Reading a nanobody interface with cytidine deaminase

A glutamate sits among phenylalanine, valine and cysteine side chains on cytidine deaminase, a charged group in largely nonpolar company. It belongs to the site addressed by the nanobody variants compared here. Every structure and every change in binding is computed by a model that judges predicted interfaces, and none is measured.

Target sequence: MNRQELITEALKARDMAYAPYSKFQVGAALLTKDGKVYRGCNIENAAYSMCNCAERTALFKAVSEGDTEFQMLAVAADTPGPVSPCGACRQVISELCTKDVIVVLTNLQGQIKEMTVEELLPGAFSSEDLHDERKL

Starting nanobody: EVQLLESGGGEVQPGGSLRLSCAASGFTVSDADLSWYRQAPGKQREWVSEIESDGLLFYAESVKGRFTISRDNAKNTLYLQMSSLRAEDTAVYYCAKAEDILSYKQKAHWGQGTLVTVKP

In silico complex, binder last:
């Protein structure tokens, strides 16, 4: 599965979005290291703090099914430039993905902003910040 | 109130250079993700470049190696240094500040634009 094929999966996922409040549909597709694809879309809630972004949906699905090793995450929306996740979504991505995972942000015009997870949220809180507790 | 004012457009020969400026007010440029867009006659507005608040730089493939985005925090101003200009770069150039809505940056504040014309 190449980058463009994963973007196509993200676009398919976008069609399933539940976004009655913003009307803004986002799709995500997560590629595991062994070649599986998990789709996600944004799922909104009237209590806005309970809204769930597309990339978080895909990540939680994969982890809940026992897949924890990833290589690429694509996110797509109808935006003038490549779509940009918020800080909370970036923090979840940083928690569940290794720093070298490639994040592909795109729009419906085929423009791409590609970055590593490390670049997406530099200095994110990590398990390294909990250092000595894991030795025991 | 967020305001963005572009300047520095003009006519230039192919291969030439221009520097565009975007004076910002109502926010601090170093605290925001800021972008340049352009719109050629008869075409959709297209993303050109972005500087994120942490200083990461991004470019559309069509401008990589020819355009440089930067900011001057003391002047609260965003810049686009354009070089090796081509006829295809002819467009109205806009700067933009994105706003977060429900987990994504969905709304933008736009400037009024500055025209760049690369003569054939």
């Amino acid at each position: 599965m190449n980058r463009q094929e994963l973007i196509t999966e993200a676009l398919k996922a976008r069609d399933m979005a539940y976004a009655p409040y913003s009307k803004f549909q986002v799709g995500a597709a997560l590629l595991t290291k062994d070649g599986k694809v998990y789709r996600g879309c944004n799922i909104e809630n009237a209590a806005y703090s309970m809204c769930n972004c597309a990339e978080r949906t895909a990540l939680f699905k994969a982890v809940s099914e026992g897949d924890t090793e990833f290589q690429m995450l694509a996110v797509a929306a109808d935006t003038p430039g490549p779509v940009s996740p918020c800080g909370a979504c970036r923090q979840v991505i940083s928690e569940l993905c290794t720093k070298d995972v490639i994040v592909v942000l795109t729009n419906l015009q085929g423009q791409i902003k590609e970055m590593t997870v490390e670049e997406l949220l530099p200095g994110a809180f990590s398990s390294e910040d909990l250092h000595d507790e894991r030795k025991l | 109130e967020v305001q963005l004012l572009e300047s520095g457009g003009g006519e230039v020969q192919p291969g030439g250079s221009l520097r565009l400026s975007c004076a910002a007010s109502g926010f601090t440029v170093s605290d925001a993700d800021l972008s340049w867009y352009r719109q050629a006659p008869g075409k959709q507005r297209e993303w050109v470049s972005e500087i994120e608040s942490d200083g990461l730089l991004f470019y559309a493939e069509s401008v990589k190696g020819r355009f440089t985005i930067s900011r001057d925090n003391a002047k609260n101003t965003l810049y686009l240094q354009m070089s090796s200009l081509r006829a295809e770069d002819t467009a109205v150039y806009y700067c933009a500040k994105a706003e977060d809505i429900l987990s994504y940056k969905q709304k933008a504040h736009w400037g009024q634009g500055t025209l760049v014309t690369v003569k054939p």

Numbering runs sequentially along each chain, with no antibody scheme. That glutamate is target Glu55, which the binder approaches with its CDR3 loop. CDR2 lies against target Lys113 and Met115, while framework residues Tyr37 and Trp47 cover target Pro80 to Pro82. Each step edits the running best, initially the starting nanobody.

Step 1. In CDR3, Leu102 rests against target Ser22 and Tyr48. Binder Tyr104 nestles among target Phe24, Val26, Cys53, Val83 and Pro85, hydrogen bonding to Glu55 and the Ala54 backbone. What do L102H and Y104K do together?

Result: The score is about level, and the running best stays. The binder shifts, His102 meets target Cys86, Lys104 only grazes Phe24, and backbone bonds to target Ser84 and Cys86 disappear. The tie may reflect a different pose more than an equivalent side chain.

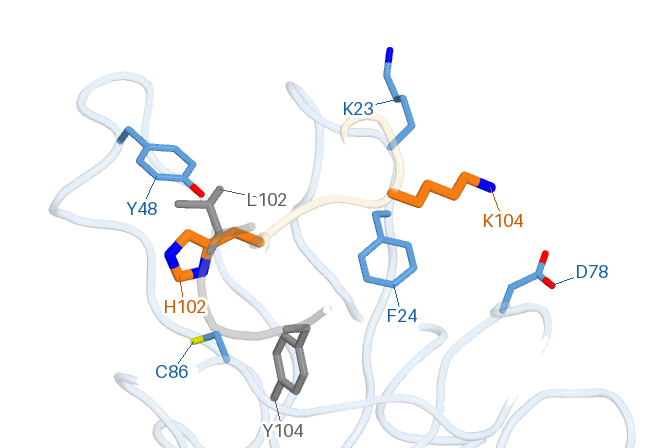
L102H and Y104K near target Phe24, Tyr48 and Cys86, with the old binder laid onto the new pose, old side chains gray, new ones orange and target residues blue. Each close-up shows one of several predicted models, with close polar atoms joined by dashes; some don't hold up in repeat predictions, and the text doesn't count them.

Step 2. Phe58 in CDR2 lies against target Lys113 and Met115. Can the smaller hydrophobic side chain of F58L do that job?

Result: The modelled interaction gets weaker. No reliable pose emerges, but a flat ring plausibly covers those long side chains better than leucine does.

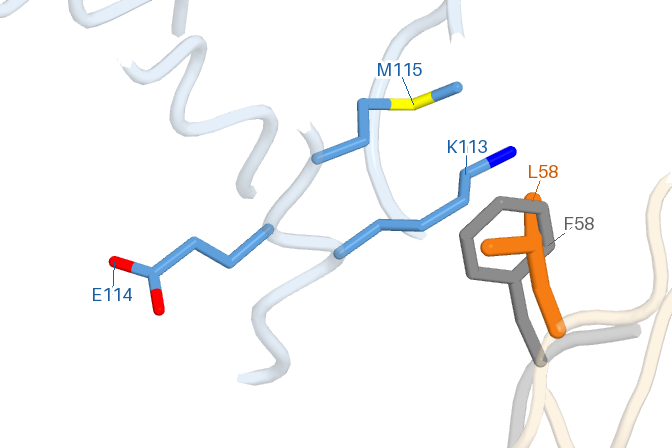
F58L beside target Lys113, Glu114 and Met115.

Step 3. Binder Tyr104 fills the pocket leading to target Glu55. How does the larger ring of Y104W fare?

Result: This variant is predicted to bind more weakly, and its placement is uncertain. Tryptophan may be too broad, and it lacks tyrosine's hydroxyl.

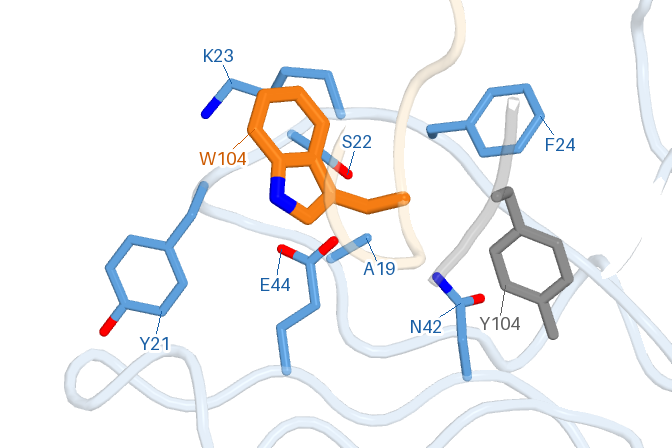
Y104W laid onto the earlier pose, near target Tyr21, Phe24 and Glu44.

Step 4. What if Y104P puts a compact proline where the tyrosine meets target Phe24 and Val26?

Result: It is far inferior by the score, with no dependable pose. Proline probably leaves the pocket empty while also constraining the loop's backbone.

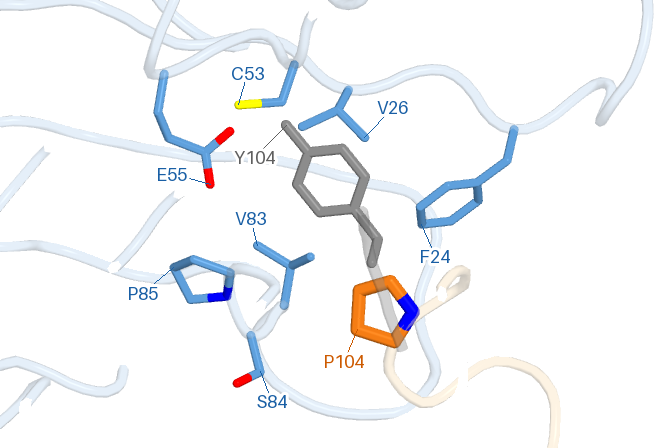
Y104P with target Phe24, Val26 and Glu55.

Step 5. Glu50 in CDR2 forms a salt bridge with target Lys113, and Gln106 in CDR3 touches target Phe24. What follows from E50Y with Q106V?

Result: The modelled interaction gets much weaker, and the binder cannot be placed with confidence. Losing the charge pair is a likely cause, though the two edits are not separated.

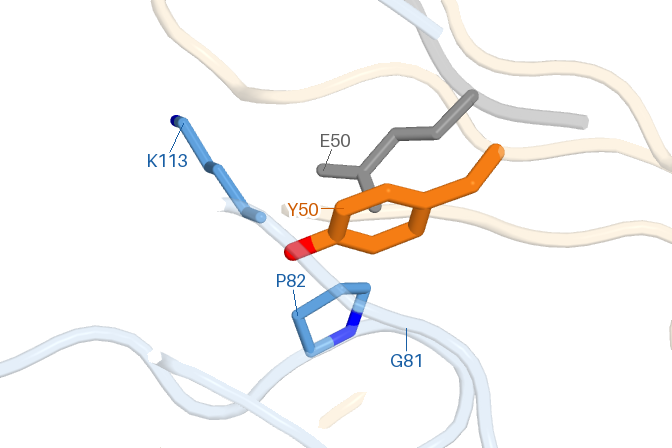
E50Y near target Gly81, Pro82 and Lys113.

Step 6. Binder Tyr104 and Gln106 both contact target Phe24. What happens when Y104G removes one side chain and Q106E makes the other acidic?

Result: Weaker binding is predicted, without a settled pose. An emptied pocket could explain this, although the added charge may contribute.

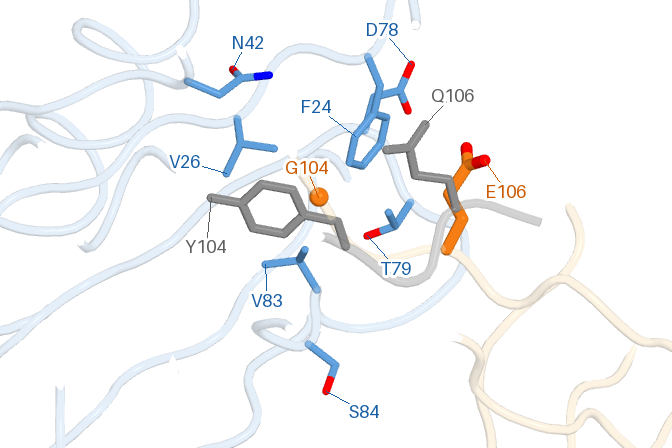
Y104G and Q106E with target Phe24, Val26 and Val83.

Step 7. Ser103 in CDR3 makes a backbone-to-backbone hydrogen bond with target Cys86. What does adding a ring through S103F do?

Result: The design is predicted to bind more tightly and becomes the running best. Phe103 keeps the bond and settles against target Cys51, Cys86 and Cys89, although binder Asp54 leaves target Pro122. The gain probably comes from covering a sulfur-rich surface that serine is too small to reach.

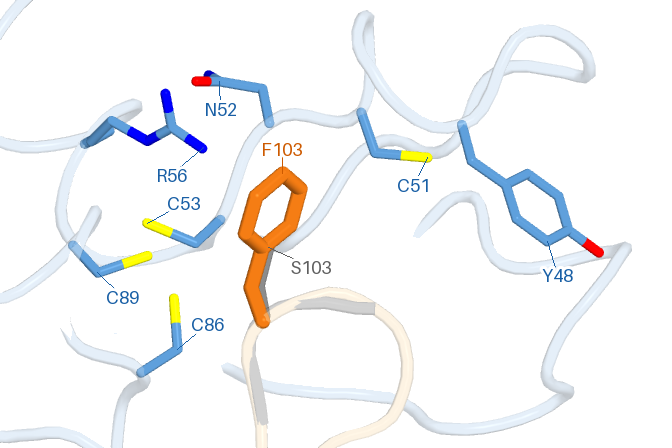
S103F among target Cys51, Cys86 and Cys89.

Step 8. Binder Leu102 now leans on target Glu44 and Tyr48. Does moving its branch point with L102I matter?

Result: The variant is superior by the score, so Ile102 is carried forward. It only brushes target Ser22 and Glu44. Elsewhere, binder Asp100 meets target Cys86 and binder Asp54 regains target Pro122, while binder Gln106 loses target Phe24. Isoleucine's own contacts do not explain the gain, which may come from a resettled loop.

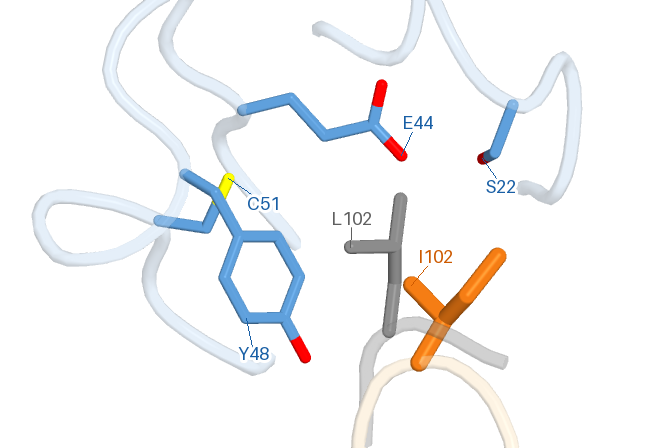
L102I near target Ser22, Glu44 and Tyr48.

Step 9. Binder Phe103 touches target Cys51, Cys53, Cys86 and Cys89. How does this patch respond to an acid, F103D?

Result: Predicted binding is essentially unchanged, and Phe103 stays. Asp103 keeps the backbone bond to target Cys86, adds a hydrogen bond to the Cys53 backbone and forms a salt bridge with target Arg56. These polar contacts seem to make up for the missing ring.

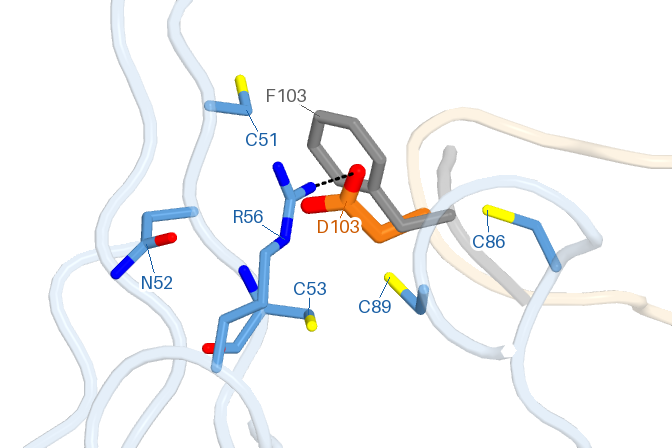
F103D with target Cys53, Arg56 and Cys86.

Step 10. Binder Tyr104 hydrogen bonds to target Glu55 and the Ala54 backbone. What is the effect of Y104F, which removes only its hydroxyl?

Result: The modelled interaction weakens. Phe104 makes no lasting contact, and binder Phe103 loses its backbone bond to target Cys86. The hydroxyl appears to hold the ring in the pocket and steady its neighbours.

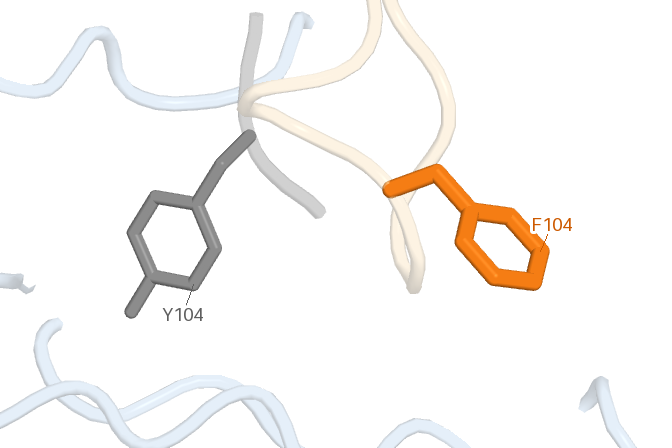
Y104F, with the old binder laid onto the new pose and no target residue close enough to draw.

Step 11. E50R reverses the charge of the binder residue paired with target Lys113. What should we expect?

Result: Much weaker binding is predicted, and no trustworthy pose is found. Repulsion probably replaces the salt bridge, and here a single edit is responsible.

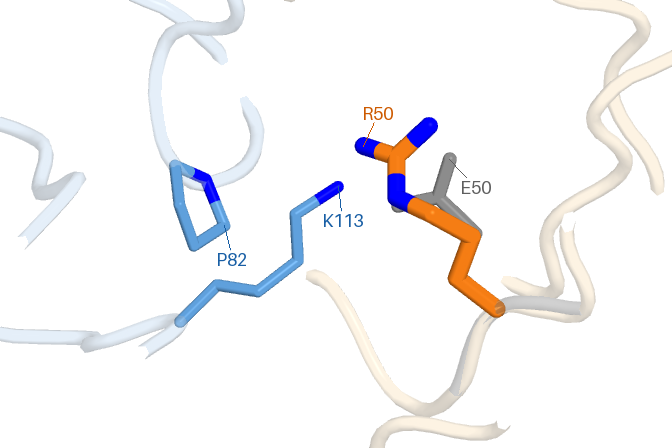
E50R laid onto the earlier pose, near target Pro82 and Lys113.

Step 12. Next to the pocket-filling Tyr104, binder Lys105 pairs its backbone with that of target Ser84 and touches Cys86 and Arg90. Where do Y104M and K105Q lead?

Result: The score hardly moves, and neither edit is kept. In a shifted pose, Met104 skims target Ser22 and Phe24, and Gln105 has no consistent partner. These sparse contacts do not account for the tie.

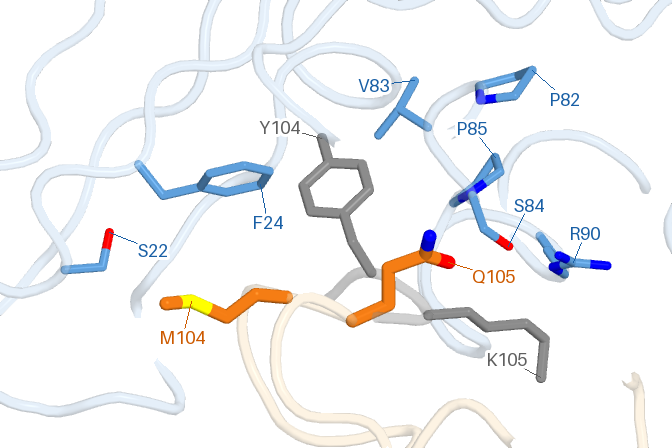
Y104M and K105Q with target Ser22, Phe24 and Ser84.

Step 13. Binder Ile102 lightly touches target Ser22 and Glu44, while Tyr104 reaches target Glu55. How about I102N with Y104L?

Result: The pair is inferior by the score. The binder moves, Leu104 lies outside the pocket against target Glu44, Tyr48 and Cys51, and Asn102 just reaches target Phe24 and Cys86. The new packing apparently falls short of what is lost, including binder Phe103's backbone bond.

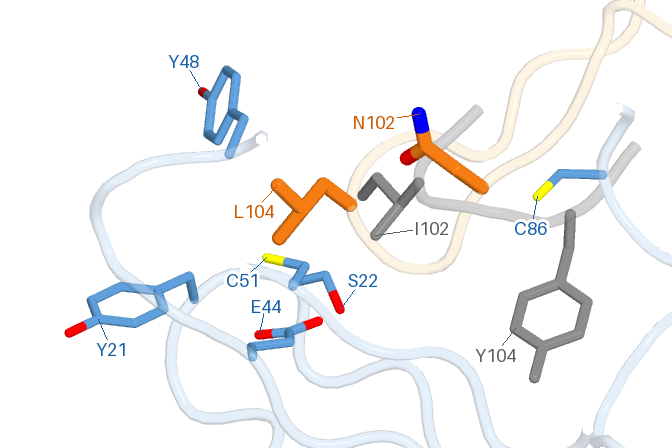
I102N and Y104L near target Glu44, Tyr48 and Cys51, with the old binder laid onto the new pose.

Step 14. Asp100 in CDR3 sits against target Cys86. Does the smaller, neutral side chain of D100S change anything?

Result: The design is predicted to bind more weakly. Ser100 holds no stable contact, and although binder Ile102 and Gln106 gain packing, aspartate's reach or charge seems to be worth more.

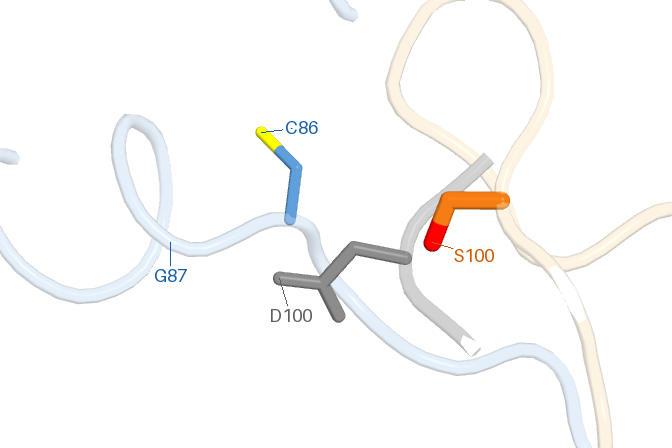
D100S beside target Cys86 and Gly87.

Step 15. Binder Asp100 and Phe103 share target Cys86, with the ring also covering nearby cysteines. What comes of combining D100S with F103L?

Result: The modelled interaction is weaker than the running best's. Ser100 is again disengaged, and Leu103 retains only target Cys51. Since D100S is unfavorable alone, leucine's share is unclear.

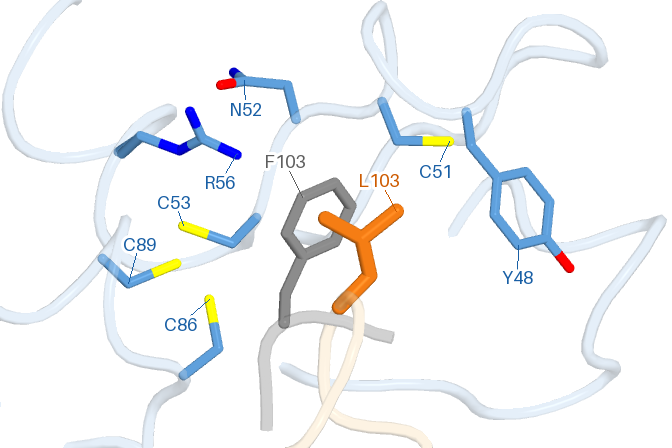
F103L among target Cys51, Cys53 and Cys86.

Step 16. Binder Glu50 pairs with target Lys113, and binder Asp100 touches target Cys86. What if E50Y and D100I replace both acids?

Result: By the score this is far inferior, and the pose is unresolved. Either edit could contribute, but every variant lacking Glu50 has fallen steeply, which points toward the salt bridge.

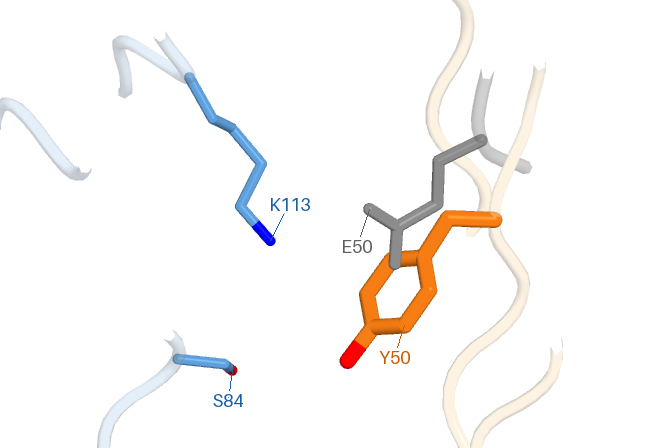
E50Y near target Ser84 and Lys113.

Step 17. Binder Phe58 covers target Lys113 and Met115, with target Glu114 and Glu119 nearby. How does F58R suit these mixed surroundings?

Result: The modelled interaction gets far weaker, leaving no clear pose. Like leucine, arginine gives up the aromatic ring, and a positive charge beside target Lys113 may explain the larger penalty.

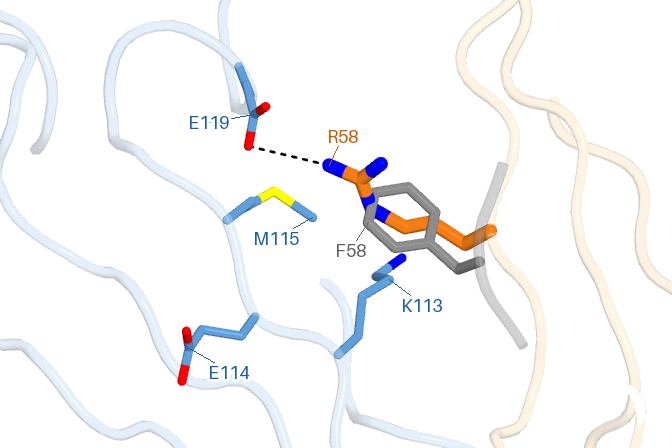
F58R with target Lys113, Met115 and Glu119.

Step 18. In CDR3, Lys105 contacts target Ser84, Cys86 and Arg90, while Lys107 has no regular partner. What do K105R and K107P bring?

Result: The design is predicted to bind much more tightly, and both edits are kept. Arg105 preserves the backbone bond to target Ser84, though it sits near the like charge of target Arg90. Pro107 grazes target Pro80. Binder Asp100 gains a hydrogen bond to the target Gly87 backbone, while binder Tyr37 loses one to Gly81. Proline may stiffen the loop in a useful shape, but neither edit can be credited alone.

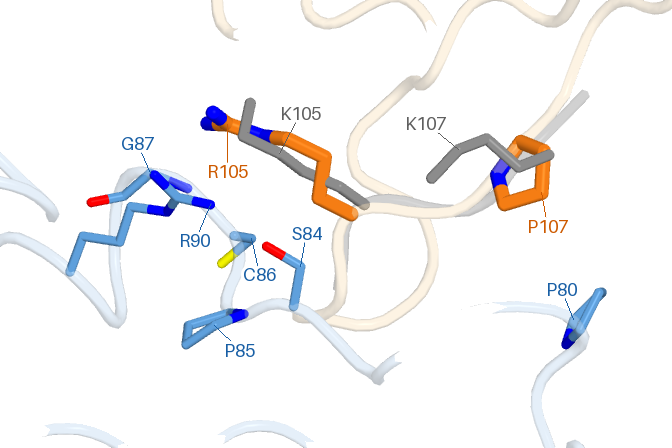
K105R and K107P near target Pro80, Ser84 and Arg90.

The best design overall carries L102I, S103F, K105R and K107P, and is far superior to the start by the score.

Final nanobody: EVQLLESGGGEVQPGGSLRLSCAASGFTVSDADLSWYRQAPGKQREWVSEIESDGLLFYAESVKGRFTISRDNAKNTLYLQMSSLRAEDTAVYYCAKAEDIIFYRQPAHWGQGTLVTVKP

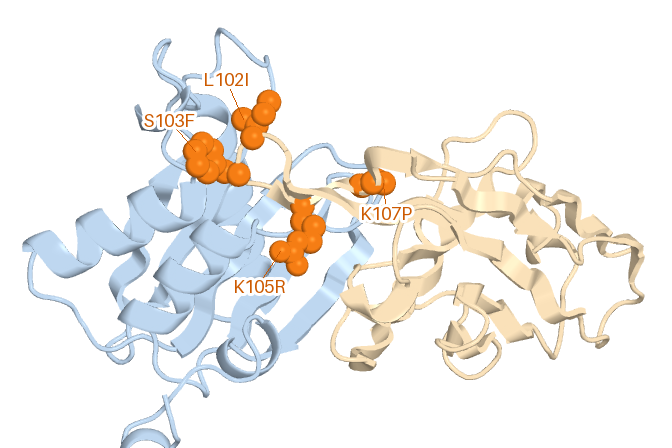
The whole final complex, with the target pale blue, the binder pale orange and side chains that differ from the start as orange spheres.

So what does this target want from a binder? Around target Lys113, the predictions favor a glutamate at binder position 50 for the salt bridge and an aromatic ring at 58 that also covers target Met115. In the pocket containing target Glu55, they favor tyrosine at binder position 104, with both ring and hydroxyl. Variants without it draw level only when paired with another edit and in a shifted pose.

Elsewhere in CDR3, the predictions favor aspartate at 100, isoleucine at 102, and arginine at 105 together with proline at 107, with backbone bonds to target Ser84 and Cys86 intact. Binder position 103 can either cover the target's cysteines with phenylalanine or pair with target Arg56 through aspartate. The changes to avoid, by these predictions, are positive charge facing target Lys113, loss of the binder's acids at 50 and 100, and replacement of Tyr104, above all by proline.